The target was a DUF2190 family protein from Bradyrhizobium.

Target sequence: MPLPVDRPFYDVPAYAASASIGASPVAAVAVAPVAGYIQRVVAAPGGTTTGTITVAVGVNGGADIAAGALQLAPGAGSRNGAVTEIPLVGNSSVYVSEGDLITFTPSGGGGANIPGAFLAVIRAI

Starting minibinder sequence: MSEEEMDELNARIAREGLAASFERVMRDAERRGEPANPDPGYTADDIADDAIDIFMADWRERFRRRQ

Computed backbone of the complex, before any changes:
């Protein structure tokens, strides 16, 4: 996929928030602003995590993106987010079209219903 | 506008959108009687900053290395 000569990549974050990523998690949904590939996923907790929170990422209700899950360590607090890169080799499940729904599904956490924010960083085509 | 200035503008737009989304979901949860439990003093701007700063730091490193 060719990119403009003066800019090797054009990465656009699709964002979503959830009021609850702990014991009673609520999925968050972002809208893809451009067509491209989900190159990496970011999560930021707004409170102290209990247990490991695994955030699965899917597109339009499809299967979770392989190697796309991201984890927030137990005991992480605000300002202690995480990022995971989704490798391109052998991974065609990361493709999105403009307007596609990107779902972030937290699980595995416990304790208080802390909030969280998510980004799916889309490398535009 | 330089590439750096454009990236900073895009980050600010996303930061504002994320902060607004965060405020909305927190308000909706409170109205449902299911209030969230953020760290004390933690604002919508703080969580937007946390998420977007991770994105921008990672992006700048990759751009410098020219994959």
């Amino acid at each position: 996929m060719p990119l403009p000569v003066d800019r090797p990549f054009y990465d656009v974050p699709a964002y979503a928030a959830s009021a609850s990523i702990g014991a009673s998690p609520v999925a968050a949904v972002a809208v893809a602003p451009v067509a491209g590939y989900i190159q990496r996923v970011v999560a930021a907790p707004g409170g102290t995590t209990t247990g490991t929170i695994t955030v699965a990422v899917g597109v339009n209700g499809g299967a979770d993106i392989a190697a796309g899950a991201l984890q927030l360590a137990p005991g992480a607090g605000s300002r202690n987010g995480a990022v995971t890169e989704i490798p391109l080799v052998g991974n065609s499940s990361v493709y999105v079209s403009e307007g596609d729904l990107i779902t972030f599904t937290p699980s595995g956490g416990g304790g208080a219903n802390i909030p969280g924010a998510f980004l799916a960083v889309i490398r535009a085509i | 506008m330089s590439e750096e200035e454009m990236d900073e503008l895009n980050a600010r737009i996303a930061r504002e959108g994320l902060a607004a989304s965060f405020e909305r979901v927190m308000r909706d949860a409170e109205r449902r009687g299911e209030p969230a439990n953020p760290d004390p003093g933690y604002t919508a701007d703080d969580i937007a900053d946390d998420a977007i700063d991770i994105f921008m730091a990672d992006w700048r490193e990759r751009f410098r290395r020219r994959q």

Nothing here was measured: every structure and binding outcome is a prediction.

## Trial 1: Position 22

The first trial evaluated p.Phe22Leu. This binder was predicted to bind more strongly than the starting design and became the incumbent, the design to beat. In the binder's first helix, Phe22 had rested against target Ala17 and Pro115, whereas leucine kept only Ala17. A few contacts elsewhere disappeared too, so contacts alone did not explain the gain. A smaller hydrophobic side chain may simply have fitted more comfortably.

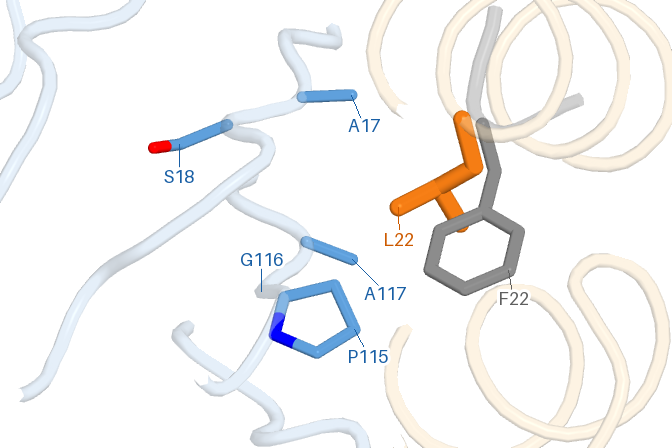
The p.Phe22Leu replacement near target Ala17 and Pro115, with the old side chain gray, the new one orange and target residues blue. Throughout, dashed lines are the polar contacts of just the one model drawn; a bond that most other predictions lack is treated as absent in the text.

## Trial 2: Positions 42 and 58

Once p.Tyr42Glu + p.Asp58Gly was made, the predicted interaction was about as strong as before, and the incumbent stayed. In the binder's loop, Tyr42 had contacted target Gly46 and Arg79; glutamate contacted Gly46 and Ser78. In the second helix, glycine gave up Asp58's salt bridge to target Arg40. A new backbone hydrogen bond from binder Phe55 to that arginine may have compensated.

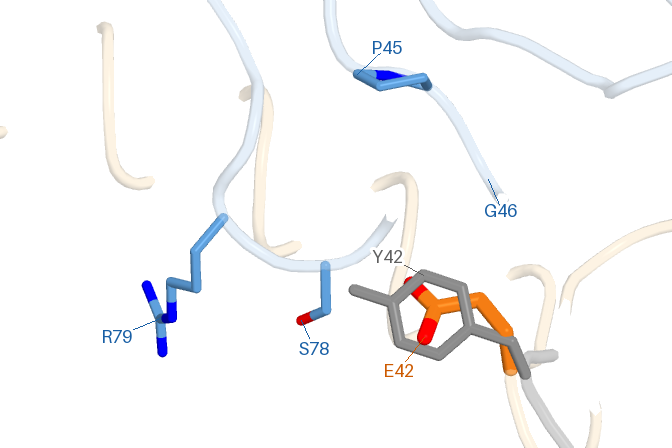
The p.Tyr42Glu replacement beside target Gly46, Ser78 and Arg79.

## Trial 3: Positions 18 and 47

Swapping in p.Leu18Met + p.Ile47Ser gave a far weaker predicted binder, which was discarded. Binder Leu18 had nestled among target Tyr15, Ala16 and Ala117, and binder Ile47 against target Gly46 and Pro115. The variant could not be placed reliably on the target, so its contacts were unknown. Flexible methionine and small, polar serine plausibly loosened this hydrophobic patch, though their effects could not be separated.

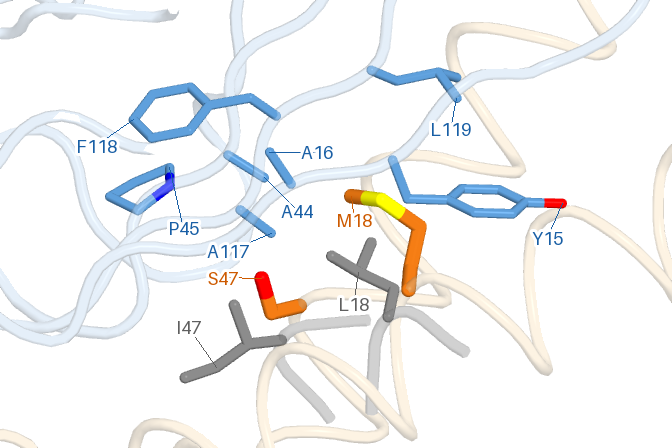
The p.Leu18Met + p.Ile47Ser replacements with target Tyr15, Ala16, Ala44 and Ala117.

## Trial 4: Position 38

Next came p.Pro38Tyr. This binder was predicted to bind more weakly than the incumbent and was dropped. Both proline and tyrosine lay against target Pro115, while elsewhere binder Ile47 gained target Ala44 and binder Arg62 lost its packing against target Arg40. Those shifts offered no clear explanation. Proline restricts the backbone, so removing it may have made the binder's loop less well ordered.

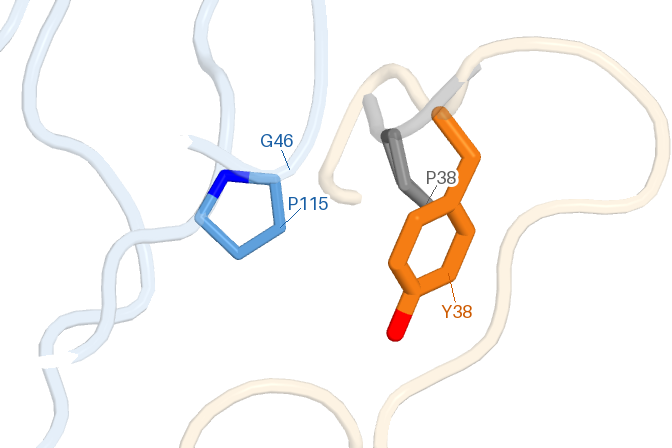
The p.Pro38Tyr replacement next to target Gly46 and Pro115.

## Trial 5: Positions 37 and 39

With p.Asn37Gly + p.Asp39Pro in place, the modelled interaction was undermined, and the incumbent remained. Binder Asn37 and Asp39 had formed backbone hydrogen bonds with target Asn113 and Gly46, respectively. Both vanished, along with Asp39's hydrogen bond to target Thr48 and salt bridge to target Arg79. Glycine merely grazed target Pro115, and proline leaned on target Gly47. Glycine adds flexibility and proline lacks a backbone NH, so either could have unsettled the loop.

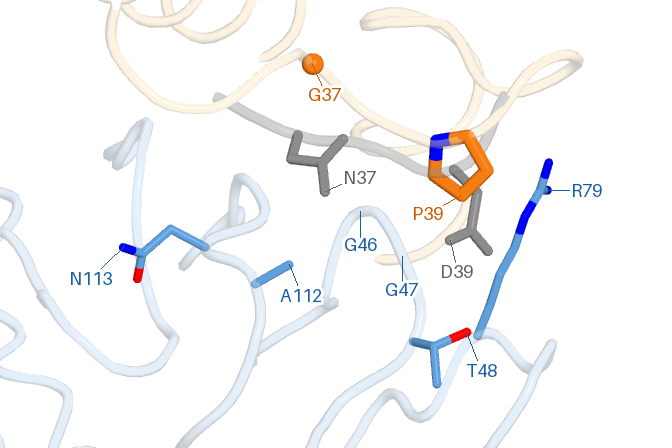
The p.Asn37Gly + p.Asp39Pro replacements among target Gly46, Gly47, Arg79 and Asn113.

## Trial 6: Positions 10 and 55

Swapping in p.Asn10Phe + p.Phe55Tyr produced a stronger predicted binder and a new incumbent. Binder Asn10 had hydrogen-bonded to target Tyr10; phenylalanine instead spread across target Asp11, Val12, Pro13, Leu119 and Val121. At binder position 55, tyrosine kept target Leu119 and Val121 but lost Pro13. Covering more of this largely nonpolar strand surface may have helped, but neither replacement could take the credit alone.

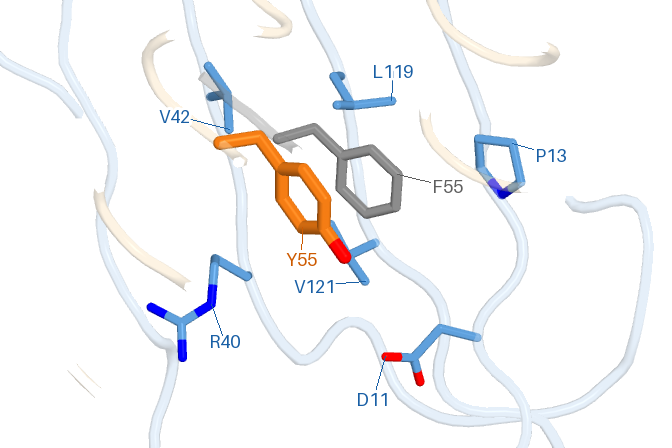
The p.Phe55Tyr replacement with target Pro13, Leu119 and Val121.

## Trial 7: Positions 7 and 10

This trial evaluated p.Asp7Val + p.Phe10Asn. The binder was predicted to bind more strongly than the incumbent and took its place. Valine gave up Asp7's salt bridge to target Arg7 and only brushed target Asp11. The restored asparagine kept just target Val12 from phenylalanine's broad footprint. Meanwhile, binder Glu3 settled against target Pro8 and Phe9 and hydrogen-bonded to the latter's backbone, suggesting a better fit at the start of the first helix.

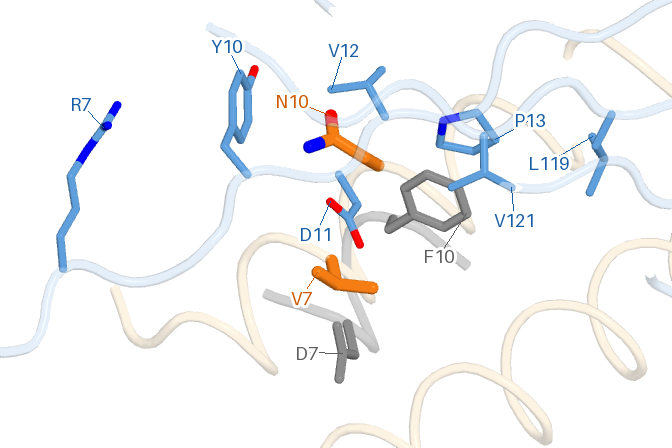
The p.Asp7Val + p.Phe10Asn replacements near target Arg7, Asp11, Val12 and Pro13.

## Trial 8: Position 62

Once p.Arg62Leu was made, the computed interaction was essentially preserved, and the incumbent was kept. Binder Arg62 had pressed against target Arg40, close to the positive charges of both that residue and target Arg123. Leucine hardly reached Arg40. Relief from repulsion may have offset the lost packing, or the position may have mattered little.

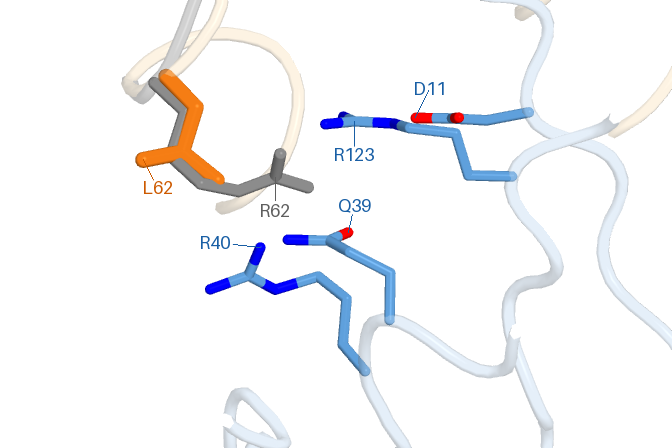
The p.Arg62Leu replacement facing target Arg40 and Arg123.

## Trial 9: Positions 34 and 66

With p.Glu34Ser + p.Arg66Tyr swapped in, predicted binding ended up much like the incumbent's, and neither replacement was kept. Serine, like glutamate, only skimmed target Asn113. Near the binder's C terminus, tyrosine took over arginine's contact with target Phe9. Both side chains can lie against an aromatic ring, which may explain the tolerance.

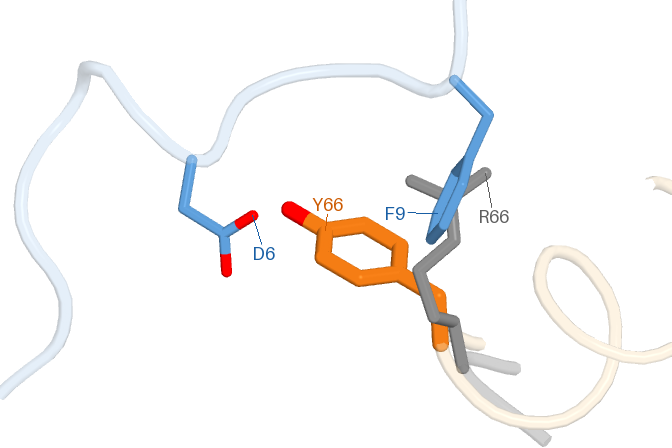
The p.Arg66Tyr replacement near target Asp6 and Phe9.

## Trial 10: Positions 34 and 51

The next pair was p.Glu34Leu + p.Ala51Trp. This binder was predicted to bind far more weakly than the incumbent and was set aside. Leucine lost Glu34's faint contact with target Asn113. Binder Ala51 had sat against target Leu119, and tryptophan also reached target Tyr15, Val42, Ala117 and Phe118. However, binder Glu3, Asn10 and Leu18 each lost contacts. The bulky ring may have displaced the first helix, although it was never tested alone.

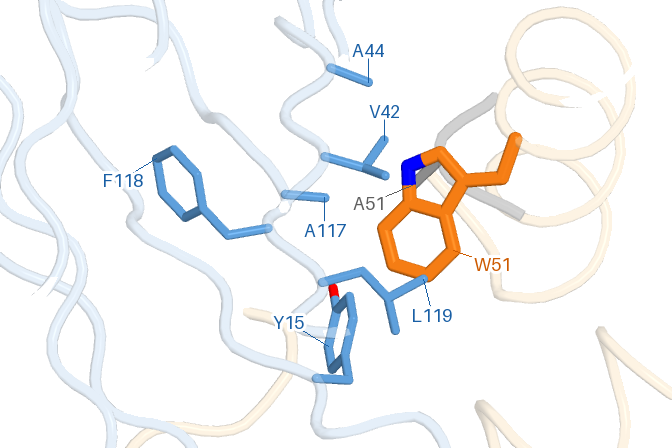
The p.Ala51Trp replacement among target Tyr15, Val42, Ala117, Phe118 and Leu119.

## Trial 11: Positions 34 and 58

After p.Glu34Asn + p.Asp58Asn, the predicted interaction held roughly level, so the incumbent stood. Binder Asn34 turned a marginal contact with target Asn113 into a hydrogen bond. Binder Asn58 stayed against target Val83 and traded the salt bridge with target Arg40 for hydrogen bonds to Arg40 and Glu85. As in trial 2, a negative charge here appeared dispensable.

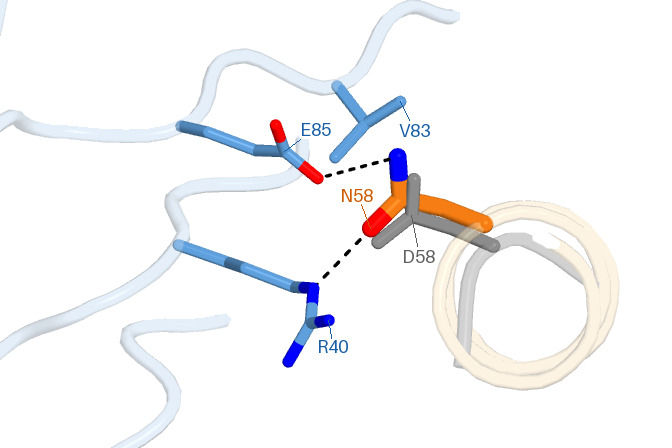
The p.Asp58Asn replacement with target Arg40, Val83 and Glu85.

## Trial 12: Position 37

Swapping in p.Asn37Glu left a design expected to bind much like the incumbent, which stayed. Glutamate retained the contact with target Ala112 and the backbone hydrogen bond to target Asn113, and added some packing against Asn113. A bond between backbones needs no particular side chain, which probably made the replacement easy to accommodate.

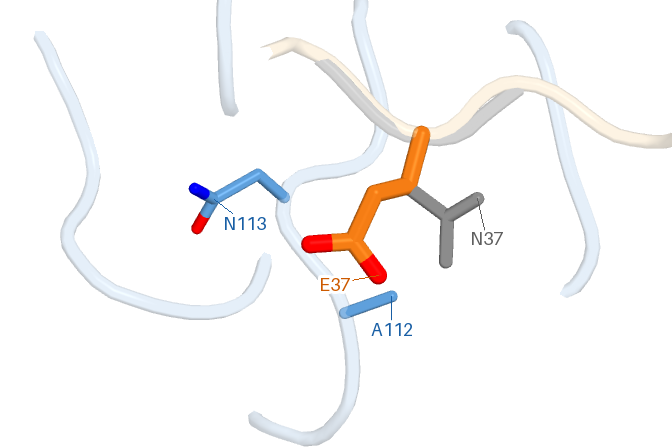
The p.Asn37Glu replacement alongside target Ala112 and Asn113.

## Trial 13: Positions 3 and 36

This trial tested p.Glu3Lys + p.Ala36Leu. The binder was predicted to bind more weakly than the incumbent and went no further. Lysine kept target Pro8 but lost Glu3's packing and hydrogen bond with target Phe9. Leucine kept Ala36's contact with target Pro115 and added Ala19, while binder Asp39 lost its salt bridge to target Arg79. Either the charge reversal or the extra bulk in the loop could have been responsible.

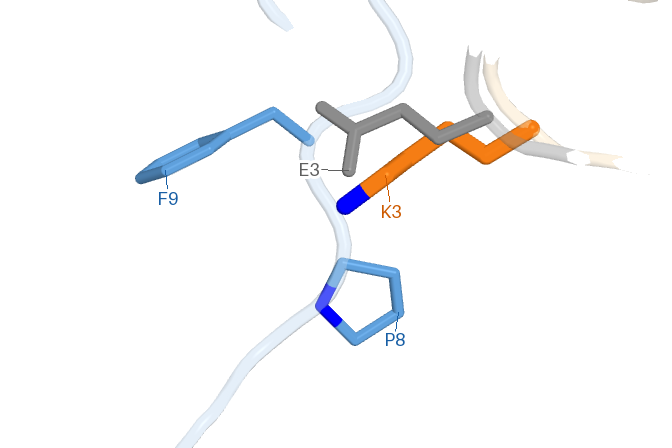
The p.Glu3Lys replacement beside target Pro8 and Phe9.

## Trial 14: Positions 37 and 55

Once p.Asn37Asp + p.Tyr55Phe was made, modelled binding was preserved, with no change of incumbent. Aspartate maintained the contact with target Ala112 and the backbone bond to target Asn113. Phenylalanine covered target Pro13, Leu119 and Val121 just as tyrosine had, suggesting that the hydroxyl added little in this background.

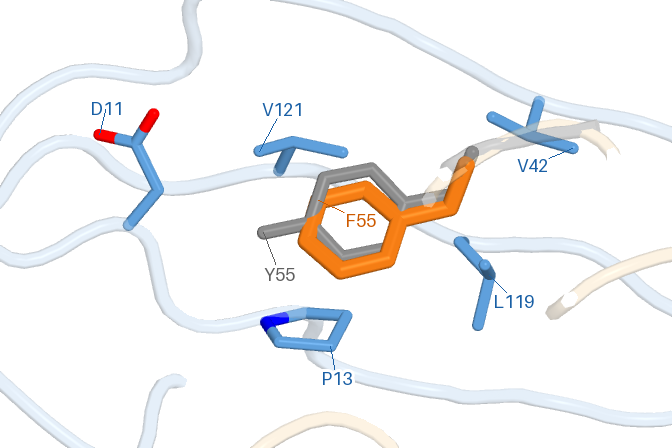
The p.Tyr55Phe replacement against target Pro13, Leu119 and Val121.

## Trial 15: Position 59

With p.Trp59Tyr swapped in, the binder ended up about level with the incumbent in predicted strength and was not adopted. Both rings made only glancing contact with target Asp11, so there was probably little to lose by shrinking this side chain.

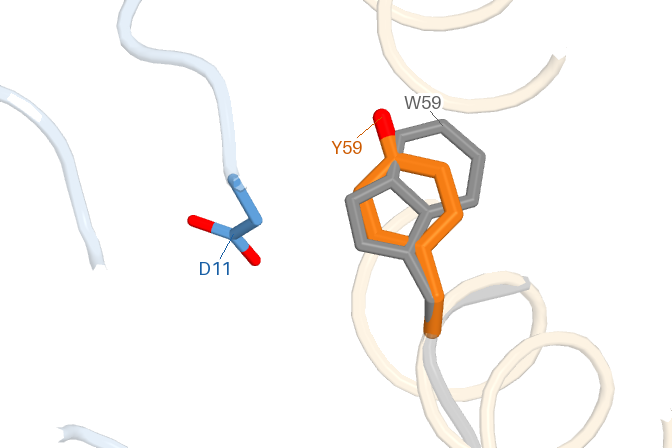
The p.Trp59Tyr replacement near target Asp11.

## Trial 16: Positions 10 and 37

Next evaluated was p.Asn10Phe + p.Asn37Glu. This binder was predicted to bind about as strongly as the incumbent, which was retained. Phenylalanine again reached beyond target Val12 to Asp11, Pro13, Leu119 and Val121, while glutamate kept the backbone bond to target Asn113 and added contact there. But binder Glu3 lost target Pro8 and its hydrogen bond to target Phe9. Together with trial 7, this suggested a trade-off between a large residue at binder position 10 and the contacts of Glu3.

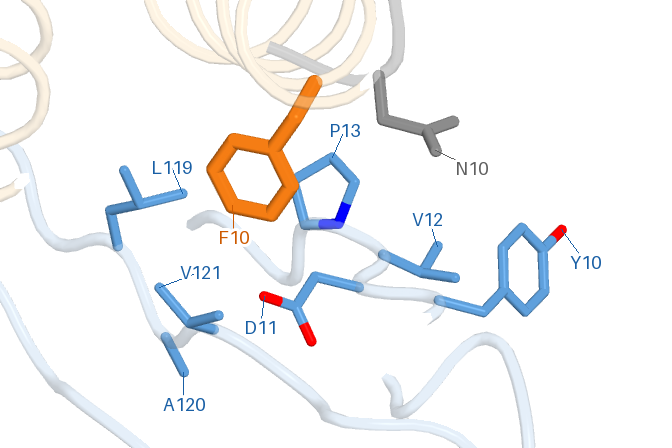
The p.Asn10Phe replacement with target Asp11, Val12, Pro13, Leu119 and Val121.

## Trial 17: Positions 34 and 39

After p.Glu34Asp + p.Asp39Tyr, the computed interaction remained about as strong, and the incumbent stayed. Binder residue 34 still scarcely met target Asn113. Tyrosine lost Asp39's salt bridge to target Arg79 but lay along target Gly46, Gly47, Thr48 and Gly77, hydrogen-bonding to the Gly47 backbone. Unlike proline in trial 5, it preserved the backbone bond to Gly46, which may have mattered more than charge.

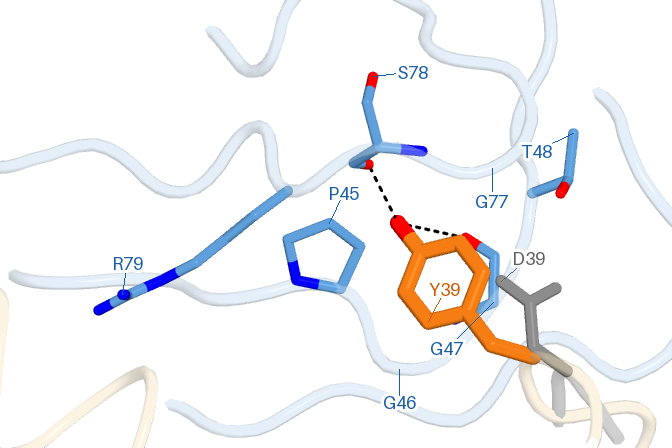
The p.Asp39Tyr replacement among target Gly46, Gly47, Thr48, Gly77 and Arg79.

## The overall best design

The best design was the incumbent from trial 7, carrying p.Asp7Val + p.Phe22Leu + p.Phe55Tyr relative to the start. It was predicted to bind far more strongly than the starting design, with a confidently modelled interface.

Final sequence: MSEEEMVELNARIAREGLAASLERVMRDAERRGEPANPDPGYTADDIADDAIDIYMADWRERFRRRQ

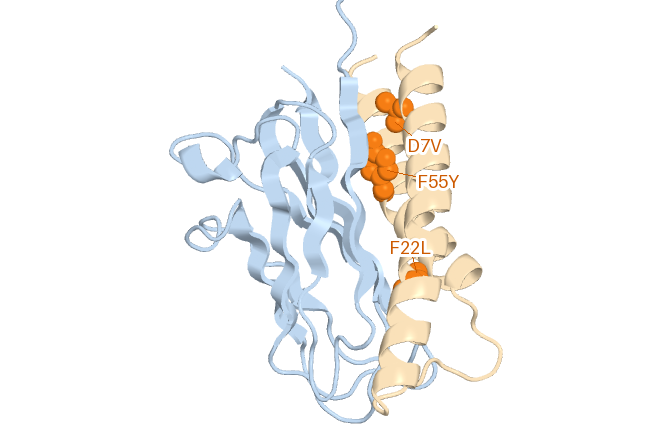
The final complex, with the target pale blue, the binder pale orange and the side chains of p.Asp7Val + p.Phe22Leu + p.Phe55Tyr as orange spheres.

## What this target wants

The predictions favored well-fitting hydrophobic side chains over the target's strands. On the binder's first helix, Leu18, Leu22 and Val25 covered target Tyr15 through Ala19, with leucine preferred to phenylalanine at 22. On the second, Ile47 met target Gly46 and Pro115, Ile54 met target Val42 and Val83, and Ala51, Ile52 and an aromatic ring at 55 gathered around target Leu119. Tyrosine and phenylalanine both served at 55.

In the binder's loop, the models favored proline at 38 and backbone hydrogen bonds from 37 and 39 to target Asn113 and Gly46, with some freedom in the side chains. Near the N terminus, the favored design combined Val7 with a Glu3 that reached target Pro8 and Phe9. Binder positions 42, 58, 59, 62 and 66 tolerated the replacements tried, as did 34 for polar ones.

The predictions argued against tyrosine at binder position 38 and, on evidence from paired replacements only, against disturbing Leu18 and Ile47 together, crowding position 51, combining Gly37 with Pro39, or combining Lys3 with Leu36. Extra contacts alone did not reliably improve predicted binding; a side chain also seemed to need room to fit without unseating the rest of the interface.